Mutational analysis of a minibinder against a ZPR1-type protein

The target is a zinc finger ZPR1-type domain-containing protein from Thermoprotei.

Target sequence: MSDKKIINEYLMDCPICKAKNSLVIREIIYDMPQYGMSLIVGAKCEKCGYRFSYIIPYEIGKKRIIELKIENERDLNIIMFIGENTDIEIPEIKTEILSSELDEGFVTTVEGLLIRIREQVKTICTDEDNCKNYLMQIDRLLHLNEAFTIKLHDNYGRTRIYSEKIKVNYE

Starting binder sequence: MPWWILRIRDDDGNALVILFNFNGPEPVPLPEREAASMSPEELRRAARERFLEETGVDLAEER

Structure prediction before any mutation:
Amino acid sequence: MSDKKIINEYLMDCPICKAKNSLVIREIIYDMPQYGMSLIVGAKCEKCGYRFSYIIPYEIGKKRIIELKIENERDLNIIMFIGENTDIEIPEIKTEILSSELDEGFVTTVEGLLIRIREQVKTICTDEDNCKNYLMQIDRLLHLNEAFTIKLHDNYGRTRIYSEKIKVNYE
Amino acid sequence: MPWWILRIRDDDGNALVILFNFNGPEPVPLPEREAASMSPEELRRAARERFLEETGVDLAEER
């Protein structure tokens, strides 16, 4: 307890009460005597009091495939703790996000992920028809005009998704 | 500095590939002719080489 060290603190919209920037997320690195180095994630909404926590051991876990279907606004708000060495697919728009050797993981909502992809494409895109079509496809997903799938290849078993809708396959 | 590879395939068998960081500098395009058919490992290798060429930073040394 006395040796814990907060390494990151940030805000997200609360998935329960929807209050903007009200869910405070703190990340702590702690060397647990029985489990080794771990990332401890704690969250609390300052508006409604909703809270949760995760412990994500740095020890490599079982490789698995996580699948999540996005069909409504609640699904767009699903929080994903993307672990190191996790590849992401969105098949409906033929899009992949591949990890690298320097990947440290990241945290995002489903909506936040789409917005970030859109930003990267807008920065690089030179007004080609394919770029404009892709940006329209992302906007359709953001507006829930079409259901879509997020498929995660969680090679180190460190990814955590706060949702009852995930489907996990260890093969 | 962490980085990722964004690959977007089109209907013609081509792909747009972008190297990016969620909180870092502007993205870097990876103009590979066979990007759509490359394995993830081939893409990572090409990305590392291109990033070093474009920025002078060797991603393998940024640990």
């Amino acid at each position: 307890m006395s040796d814990k060290k907060i390494i990151n603190e940030y805000l997200m919209d609360c998935p329960i009460c929807k209050a903007k920037n009200s869910l405070v997320i703190r990340e702590i690195i702690y060397d647990m005597p029985q489990y080794g180095m771990s990332l401890i994630v704690g969250a609390k909404c300052e508006k409604c009091g909703y809270r949760f926590s995760y412990i994500i051991p740095y020890e490599i876990g079982k490789k698995r495939i996580i699948e999540l279907k996005i069909e409504n606004e609640r699904d767009l708000n699903i929080i994903m703790f993307i672990g190191e060495n996790t590849d992401i697919e969105i098949p409906e728009i033929k899009t992949e996000i591949l990890s690298s050797e320097l990947d440290e993981g990241f945290v995002t909502t489903v909506e936040g992920l789409l917005i970030r992809i859109r930003e990267q494409v807008k920065t690089i895109c030179t007004d080609e028809d394919n770029c404009k079509n892709y940006l329209m496809q992302i906007d359709r997903l953001l507006h829930l005009n079409e259901a879509f799938t997020i498929k995660l290849h969680d090679n180190y078993g460190r990814t955590r998704i706060y949702s009852e809708k995930i489907k996990v396959n260890y093969e | 500095m962490p980085w990722w590879i964004l690959r977007i395939r089109d209907d013609d068998g081509n792909a747009l590939v972008i190297l990016f960081n969620f909180n870092g500098p502007e993205p870097v395009p990876l103009p590979e002719r066979e990007a759509a058919s490359m394995s993830p490992e081939e893409l990572r290798r090409a990305a590392r080489e291109r990033f070093l060429e474009e920025t002078g930073v060797d991603l393998a040394e940024e640990r």

Nothing here is measured in a laboratory, and structures and outcomes alike are computed predictions.

The first variant changes binder isoleucine 18 to alanine and is predicted to hold the target about as tightly as before. In the second strand, Ile18 rests against target Val121 and Ile124, whereas alanine only grazes Ile124. Binder Leu16 now meets Ile124, which may compensate. The starting design remains the parent, the design on which variants are built until one improves on it.

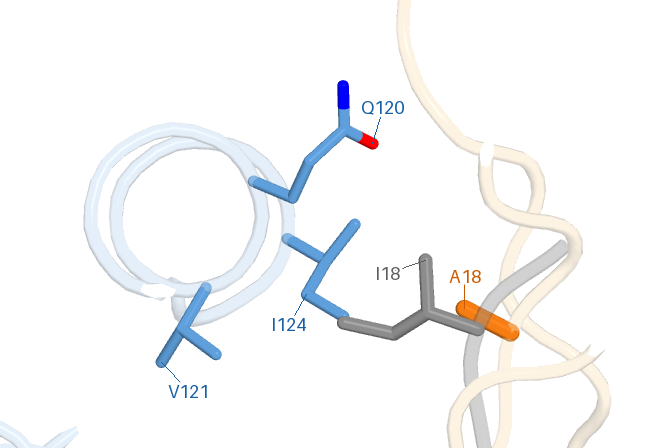
Isoleucine 18 to alanine, with the old side chain gray, the new one orange, and target Gln120, Val121 and Ile124 blue. These views use one predicted model apiece and draw its polar contacts as dashes; the text goes by what most predictions agree on, which may be fewer bonds.

Against the parent, tryptophan 3 to leucine, arginine 44 to methionine and glutamate 62 to arginine are predicted to give a much poorer binder. Leu3 keeps the backbone hydrogen bond to target Ser100 but loses the packing there. Met44, in the second helix, forms neither the salt bridge to target Asp87 nor the hydrogen bond to Ser99. These losses plausibly matter, although their shares cannot be separated.

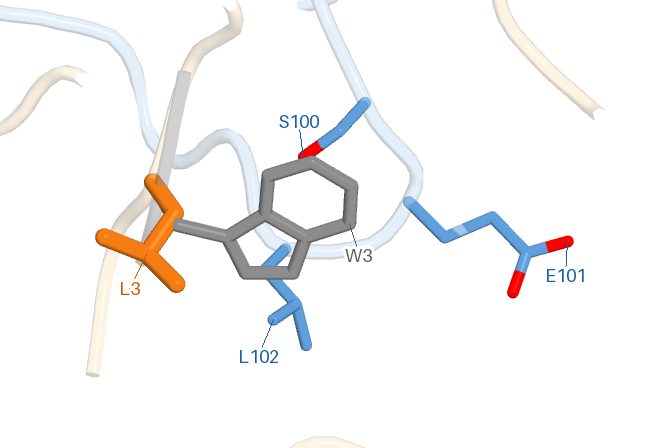
Tryptophan 3 to leucine beside target Ser100, Glu101 and Leu102.

Carrying arginine 7 to leucine, phenylalanine 22 to arginine and proline 27 to tyrosine, the binder forms a far weaker predicted interaction. In the parent, Arg7 pairs with target Glu96, Phe22 lies against target Phe106, Leu113 and Arg116, and Pro27 meets the target helix around Thr123. The variant cannot be placed reliably, so its contacts are unknown.

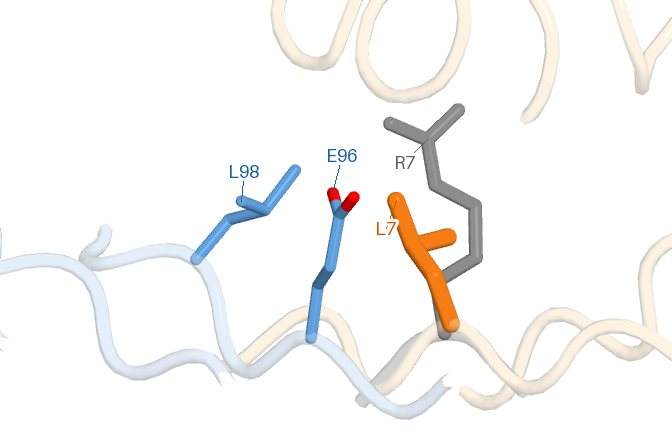
Arginine 7 to leucine beside target Glu96 and Leu98.

Introduced into the parent, methionine 1 to tyrosine does not appreciably alter predicted binding. Either side chain only brushes target Leu102, which suggests that this terminal residue contributes little.

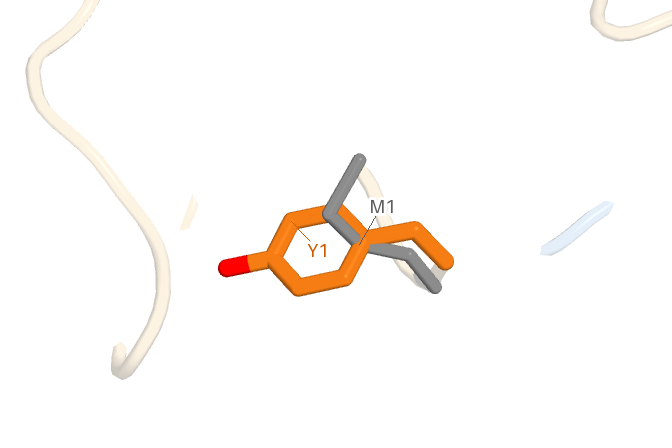
Methionine 1 to tyrosine, with no target residue near enough to draw.

If glutamate 62 is mutated to aspartate, binding is expected to stay level. The shorter side chain loses its contact with target Leu102, which therefore seems dispensable.

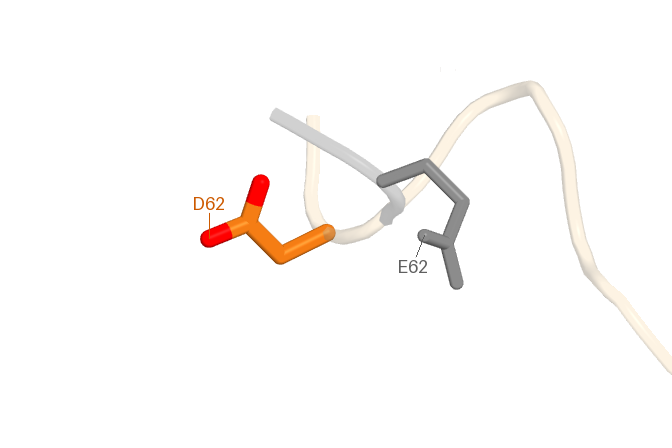
Glutamate 62 to aspartate, with the parent overlaid on the new pose and no target residue near enough to draw.

Together, isoleucine 5 to asparagine, leucine 16 to phenylalanine and isoleucine 18 to methionine make the modelled binder hold far less tightly. The parent's Ile5 pairs backbone to backbone with target Leu98, while its Leu16 and Ile18 lie near target Ile124. No dependable arrangement emerges for the variant. Asparagine generally favors strands less than isoleucine does, but any of the mutations could be responsible.

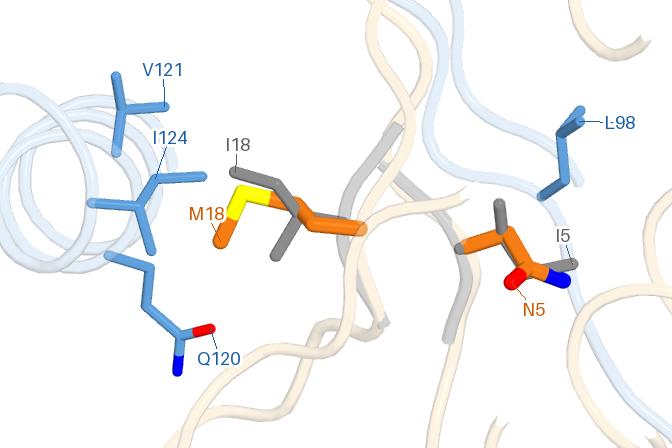
Isoleucine 18 to methionine and isoleucine 5 to asparagine, with target Leu98, Gln120, Val121 and Ile124.

Relative to the parent, leucine 6 to methionine, arginine 7 to lysine and leucine 59 to methionine are predicted to leave a poorer binder. Met6 adds target Thr95 and Ile97 to the existing Ile117 contact, and Met59 stays against target Leu102. Lys7 preserves the backbone bond to target Glu96 but loses the salt bridge, so positive charge alone may not replace arginine's reach and geometry.

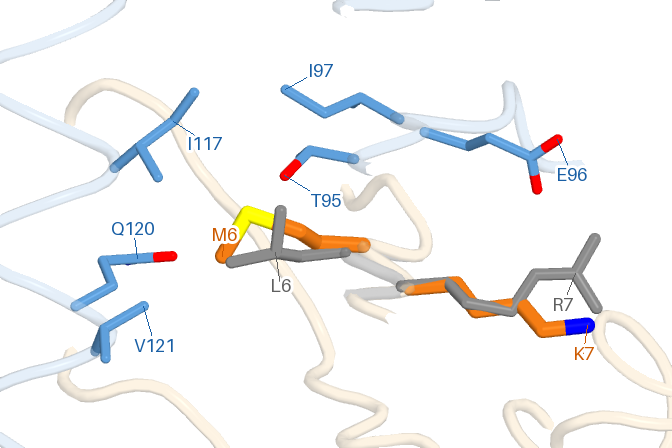
Leucine 6 to methionine and arginine 7 to lysine, with target Thr95, Glu96, Ile97 and Ile117.

With isoleucine 5 to methionine, arginine 7 to isoleucine and phenylalanine 20 to leucine, the computed interaction is much weaker than the parent's. The mutations remove a charge that pairs with target Glu96 and a ring that lies against target Ile97 and Gln120, and they alter the residue paired with target Leu98. The resulting complex is too uncertain to interpret.

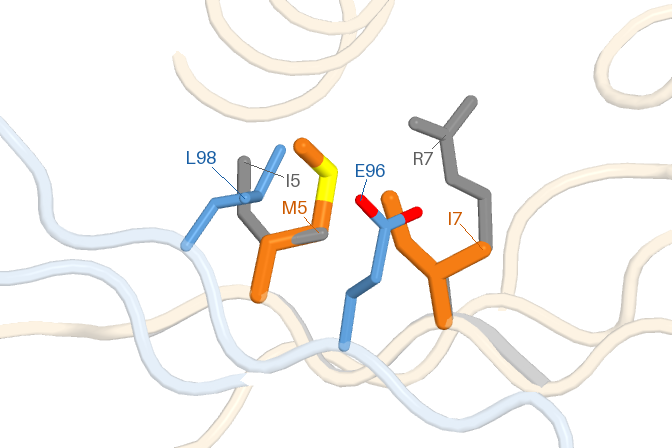
Arginine 7 to isoleucine and isoleucine 5 to methionine, with target Glu96 and Leu98.

Placed in the parent, arginine 7 to tyrosine and leucine 43 to methionine severely impair predicted binding. Met43 lies more closely against target Leu98 than leucine does. Tyr7 keeps the backbone bond to target Glu96 but, being neutral, cannot form the salt bridge, a loss that may outweigh the added packing.

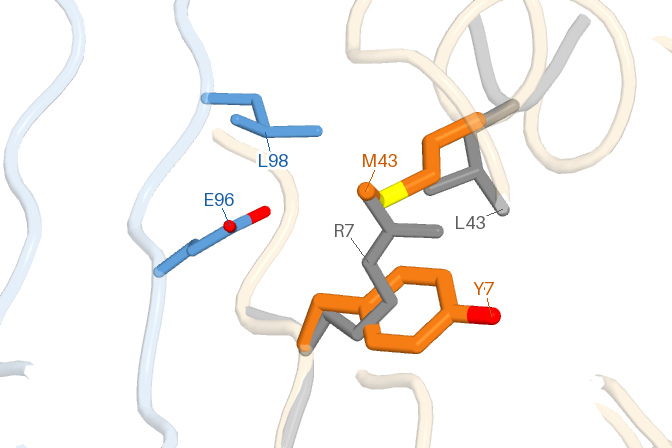
Arginine 7 to tyrosine and leucine 43 to methionine, with target Glu96 and Leu98.

If leucine 6 is changed to asparagine, binding is expected to fall sharply. Leu6 reaches from the first strand to Ile117 in the target helix. The variant has no trustworthy placement, but the likely cost is that of burying a polar amide against a hydrophobic surface.

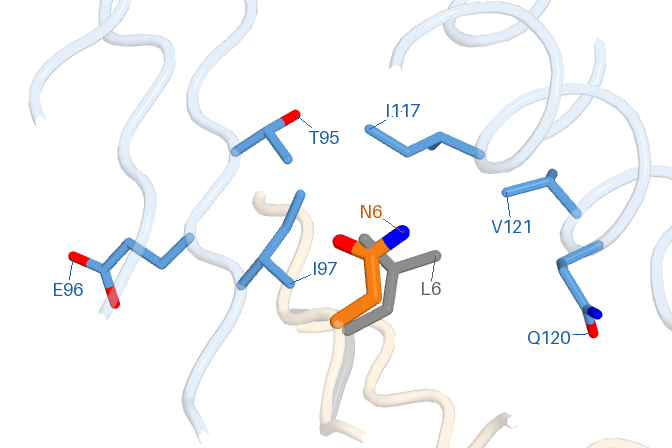
Leucine 6 to asparagine among target Thr95, Ile97, Ile117 and Val121.

Tryptophan 3 to histidine, leucine 6 to phenylalanine and glutamate 62 to methionine make the predicted grip much looser. The original residues contact target Ser100, Leu102 and Ile117, and their replacements cannot be located with confidence. Phenylalanine may be too bulky beside target Ile117, although it is not tested alone.

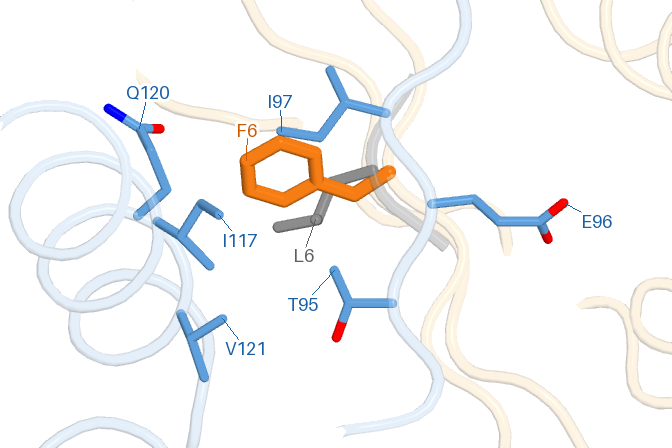
Leucine 6 to phenylalanine among target Thr95, Ile97, Ile117 and Val121.

On its own, arginine 7 to leucine is predicted to give a poorer binder than the parent. Leucine touches target Glu96 and retains the backbone bond, but the salt bridge disappears, and binder Arg9 loses its packing against target Lys94. Nonpolar contact appears to be an inadequate substitute for the charge pair, consistent with the decline of every variant that replaces Arg7.

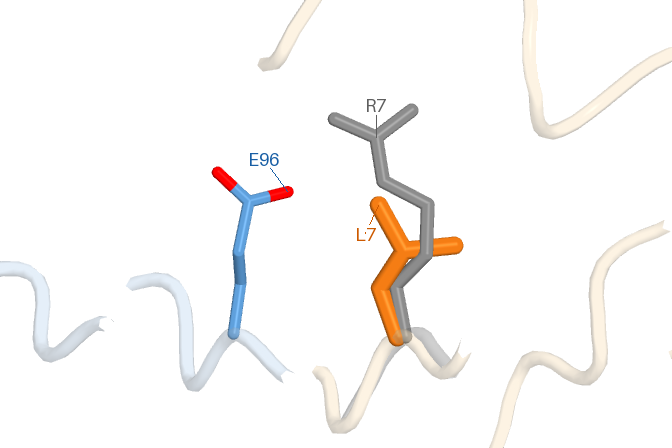
Arginine 7 to leucine beside target Glu96.

Carrying leucine 59 to isoleucine, the binder forms a stronger predicted interaction than the parent. Both isomers contact target Leu102 from the binder's C-terminal loop. New hydrogen bonds appear elsewhere, from binder Asn21 to target Gln120 and from binder Arg44 to target Ser99, so the different branching may adjust how the binder sits. This variant becomes the parent.

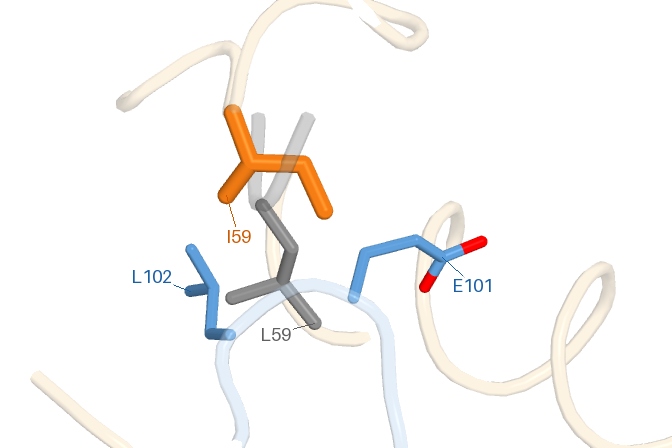
Leucine 59 to isoleucine beside target Glu101 and Leu102.

Added to this parent, glutamate 26 to leucine, glutamate 32 to proline and glutamate 62 to proline boost predicted binding. Position 26 trades contact with target Thr123 for a glancing one with Ile124, and positions 32 and 62 have no steady partner before or after. Binder Pro25 now settles against target Gln120, Thr123 and Ile124, while binder Asn21 loses its hydrogen bonds to the target and Phe22 leaves target Phe106. The gain may reflect this loop rearrangement, though no single mutation can be credited. All three are carried forward.

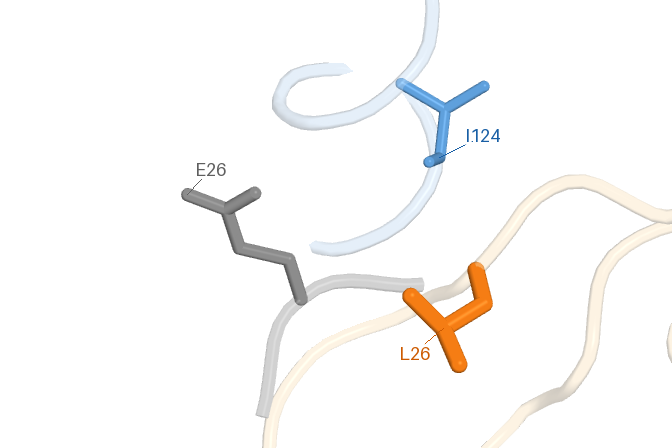
Glutamate 26 to leucine near target Ile124, with the parent overlaid on the new pose.

If proline 2 to serine and tryptophan 4 to tyrosine are applied, binding is expected to go down. Ser2 replaces packing against target Glu104 with a hydrogen bond to its backbone. Tyr4 keeps target Ile97, Asp103 and Phe106 but exchanges Leu98 for Ser99, and binder Trp3 loses its packing against target Ser100. The smaller ring may cover this largely hydrophobic patch less well, although Ser2 could also contribute.

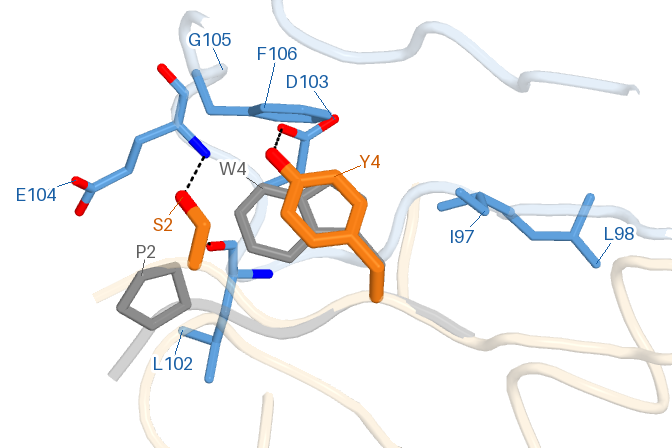
Tryptophan 4 to tyrosine and proline 2 to serine, with target Ile97, Leu98, Asp103, Glu104 and Phe106.

Methionine 1 to glycine and phenylalanine 51 to valine make the binder hold the target more tightly in the prediction. Phe51, in the second helix, leans on target Leu102 and Met1 skims it, whereas neither replacement makes a lasting contact. The contacts do not explain the improvement. This variant becomes the parent.

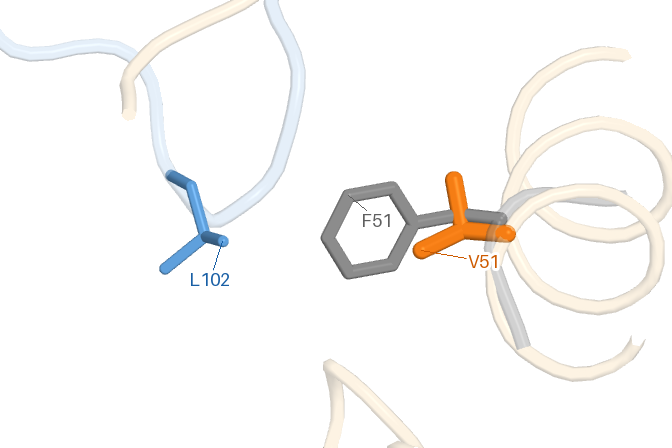
Phenylalanine 51 to valine near target Leu102.

Against that parent, phenylalanine 22 to alanine and glutamate 61 to alanine are predicted to leave binding essentially unchanged. Neither loop position engages the target steadily before or after, which may explain the tolerance. Binder Trp3 loses packing against target Ser100, as does Trp4 against target Leu98 and Gly105, without evident cost. The mutations are not retained.

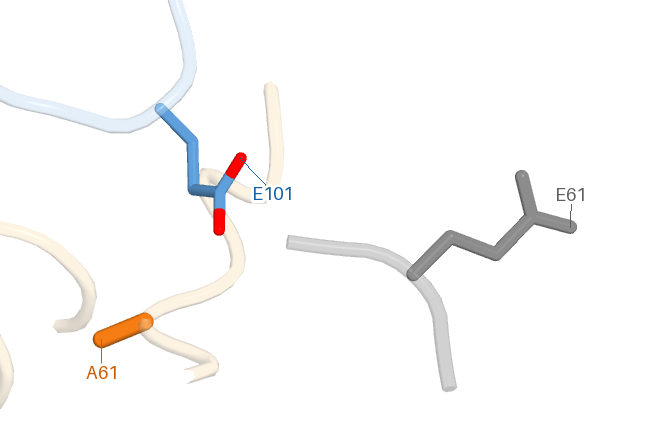
Glutamate 61 to alanine near target Glu101, with the parent overlaid on the new pose.

With leucine 19 to alanine and glutamate 61 to alanine, the modelled interaction is far weaker than the parent's. Position 19 loses a marginal contact with target Gln120, Ala61 grazes target Leu102, and packing is lost at binder Trp3, Trp4 and Arg9, despite some gains elsewhere. Ala61 is tolerated in the preceding variant, so one possibility is that Leu19 supports the binder's fold from the second strand, but its mutation is not tested alone.

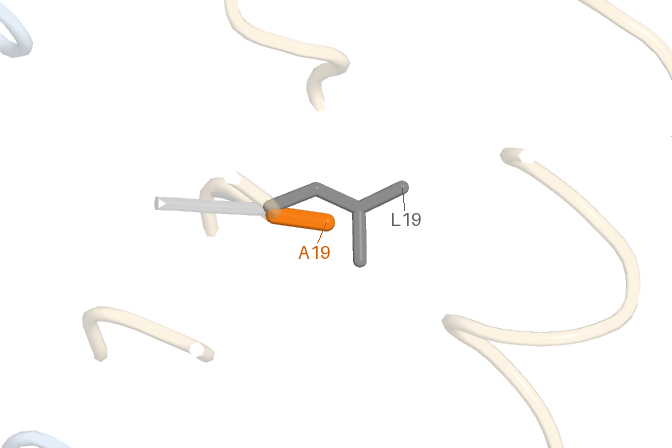
Leucine 19 to alanine, with no target residue near enough to draw.

Swapped into the same parent, leucine 30 to isoleucine and serine 37 to alanine impair predicted binding. Neither position has a persistent target contact in either design. Binder Trp3 and Trp4 lose the same packing as in the tolerated Ala22 and Ala61 variant, so the contacts leave this decline unexplained.

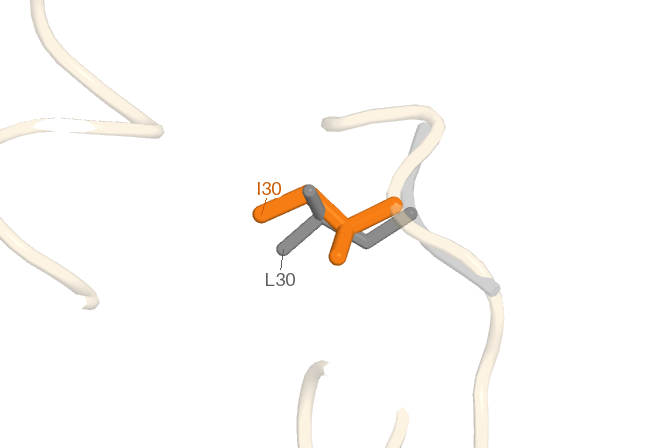
Leucine 30 to isoleucine, with no target residue near enough to draw.

The best design carries Gly1, Leu26, Pro32, Val51, Ile59 and Pro62, and is predicted to bind far better than the starting design.

Final binder sequence: GPWWILRIRDDDGNALVILFNFNGPLPVPLPPREAASMSPEELRRAARERVLEETGVDIAEPR

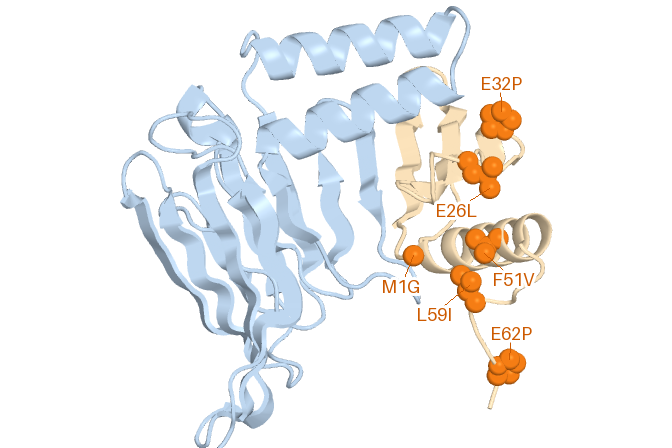
The final complex, with the target pale blue, the binder pale orange and side chains that differ from the start as orange spheres.

The predictions favor a binder strand that pairs with the target's strand, joining the backbones of binder Ile5, Arg7 and Arg9 to target Leu98, Glu96 and Lys94. Complementary charges accompany this pairing: binder Arg7 and Arg9 meet target Glu96, Asp11 meets target Lys94, and Arg44 meets target Asp87. Single mutations most directly support arginine at position 7 and a hydrophobic side chain such as leucine at position 6. The best design also keeps large aromatics at binder positions 3, 4 and 20, with Trp4 covering target Ile97 and Phe106 and Phe20 reaching the target helix. At the edges, it places isoleucine at position 59 against target Leu102, and Pro25 and Pro27 against target Ile124.

The predictions disfavor replacing binder Arg7 or putting a polar amide at position 6. On the less direct evidence of combined mutations, they also disfavor shrinking binder Trp3, Trp4, Leu19 or Phe20 and removing the charge of Arg44. Every predicted gain leaves the paired strand intact and comes from mutations outside it.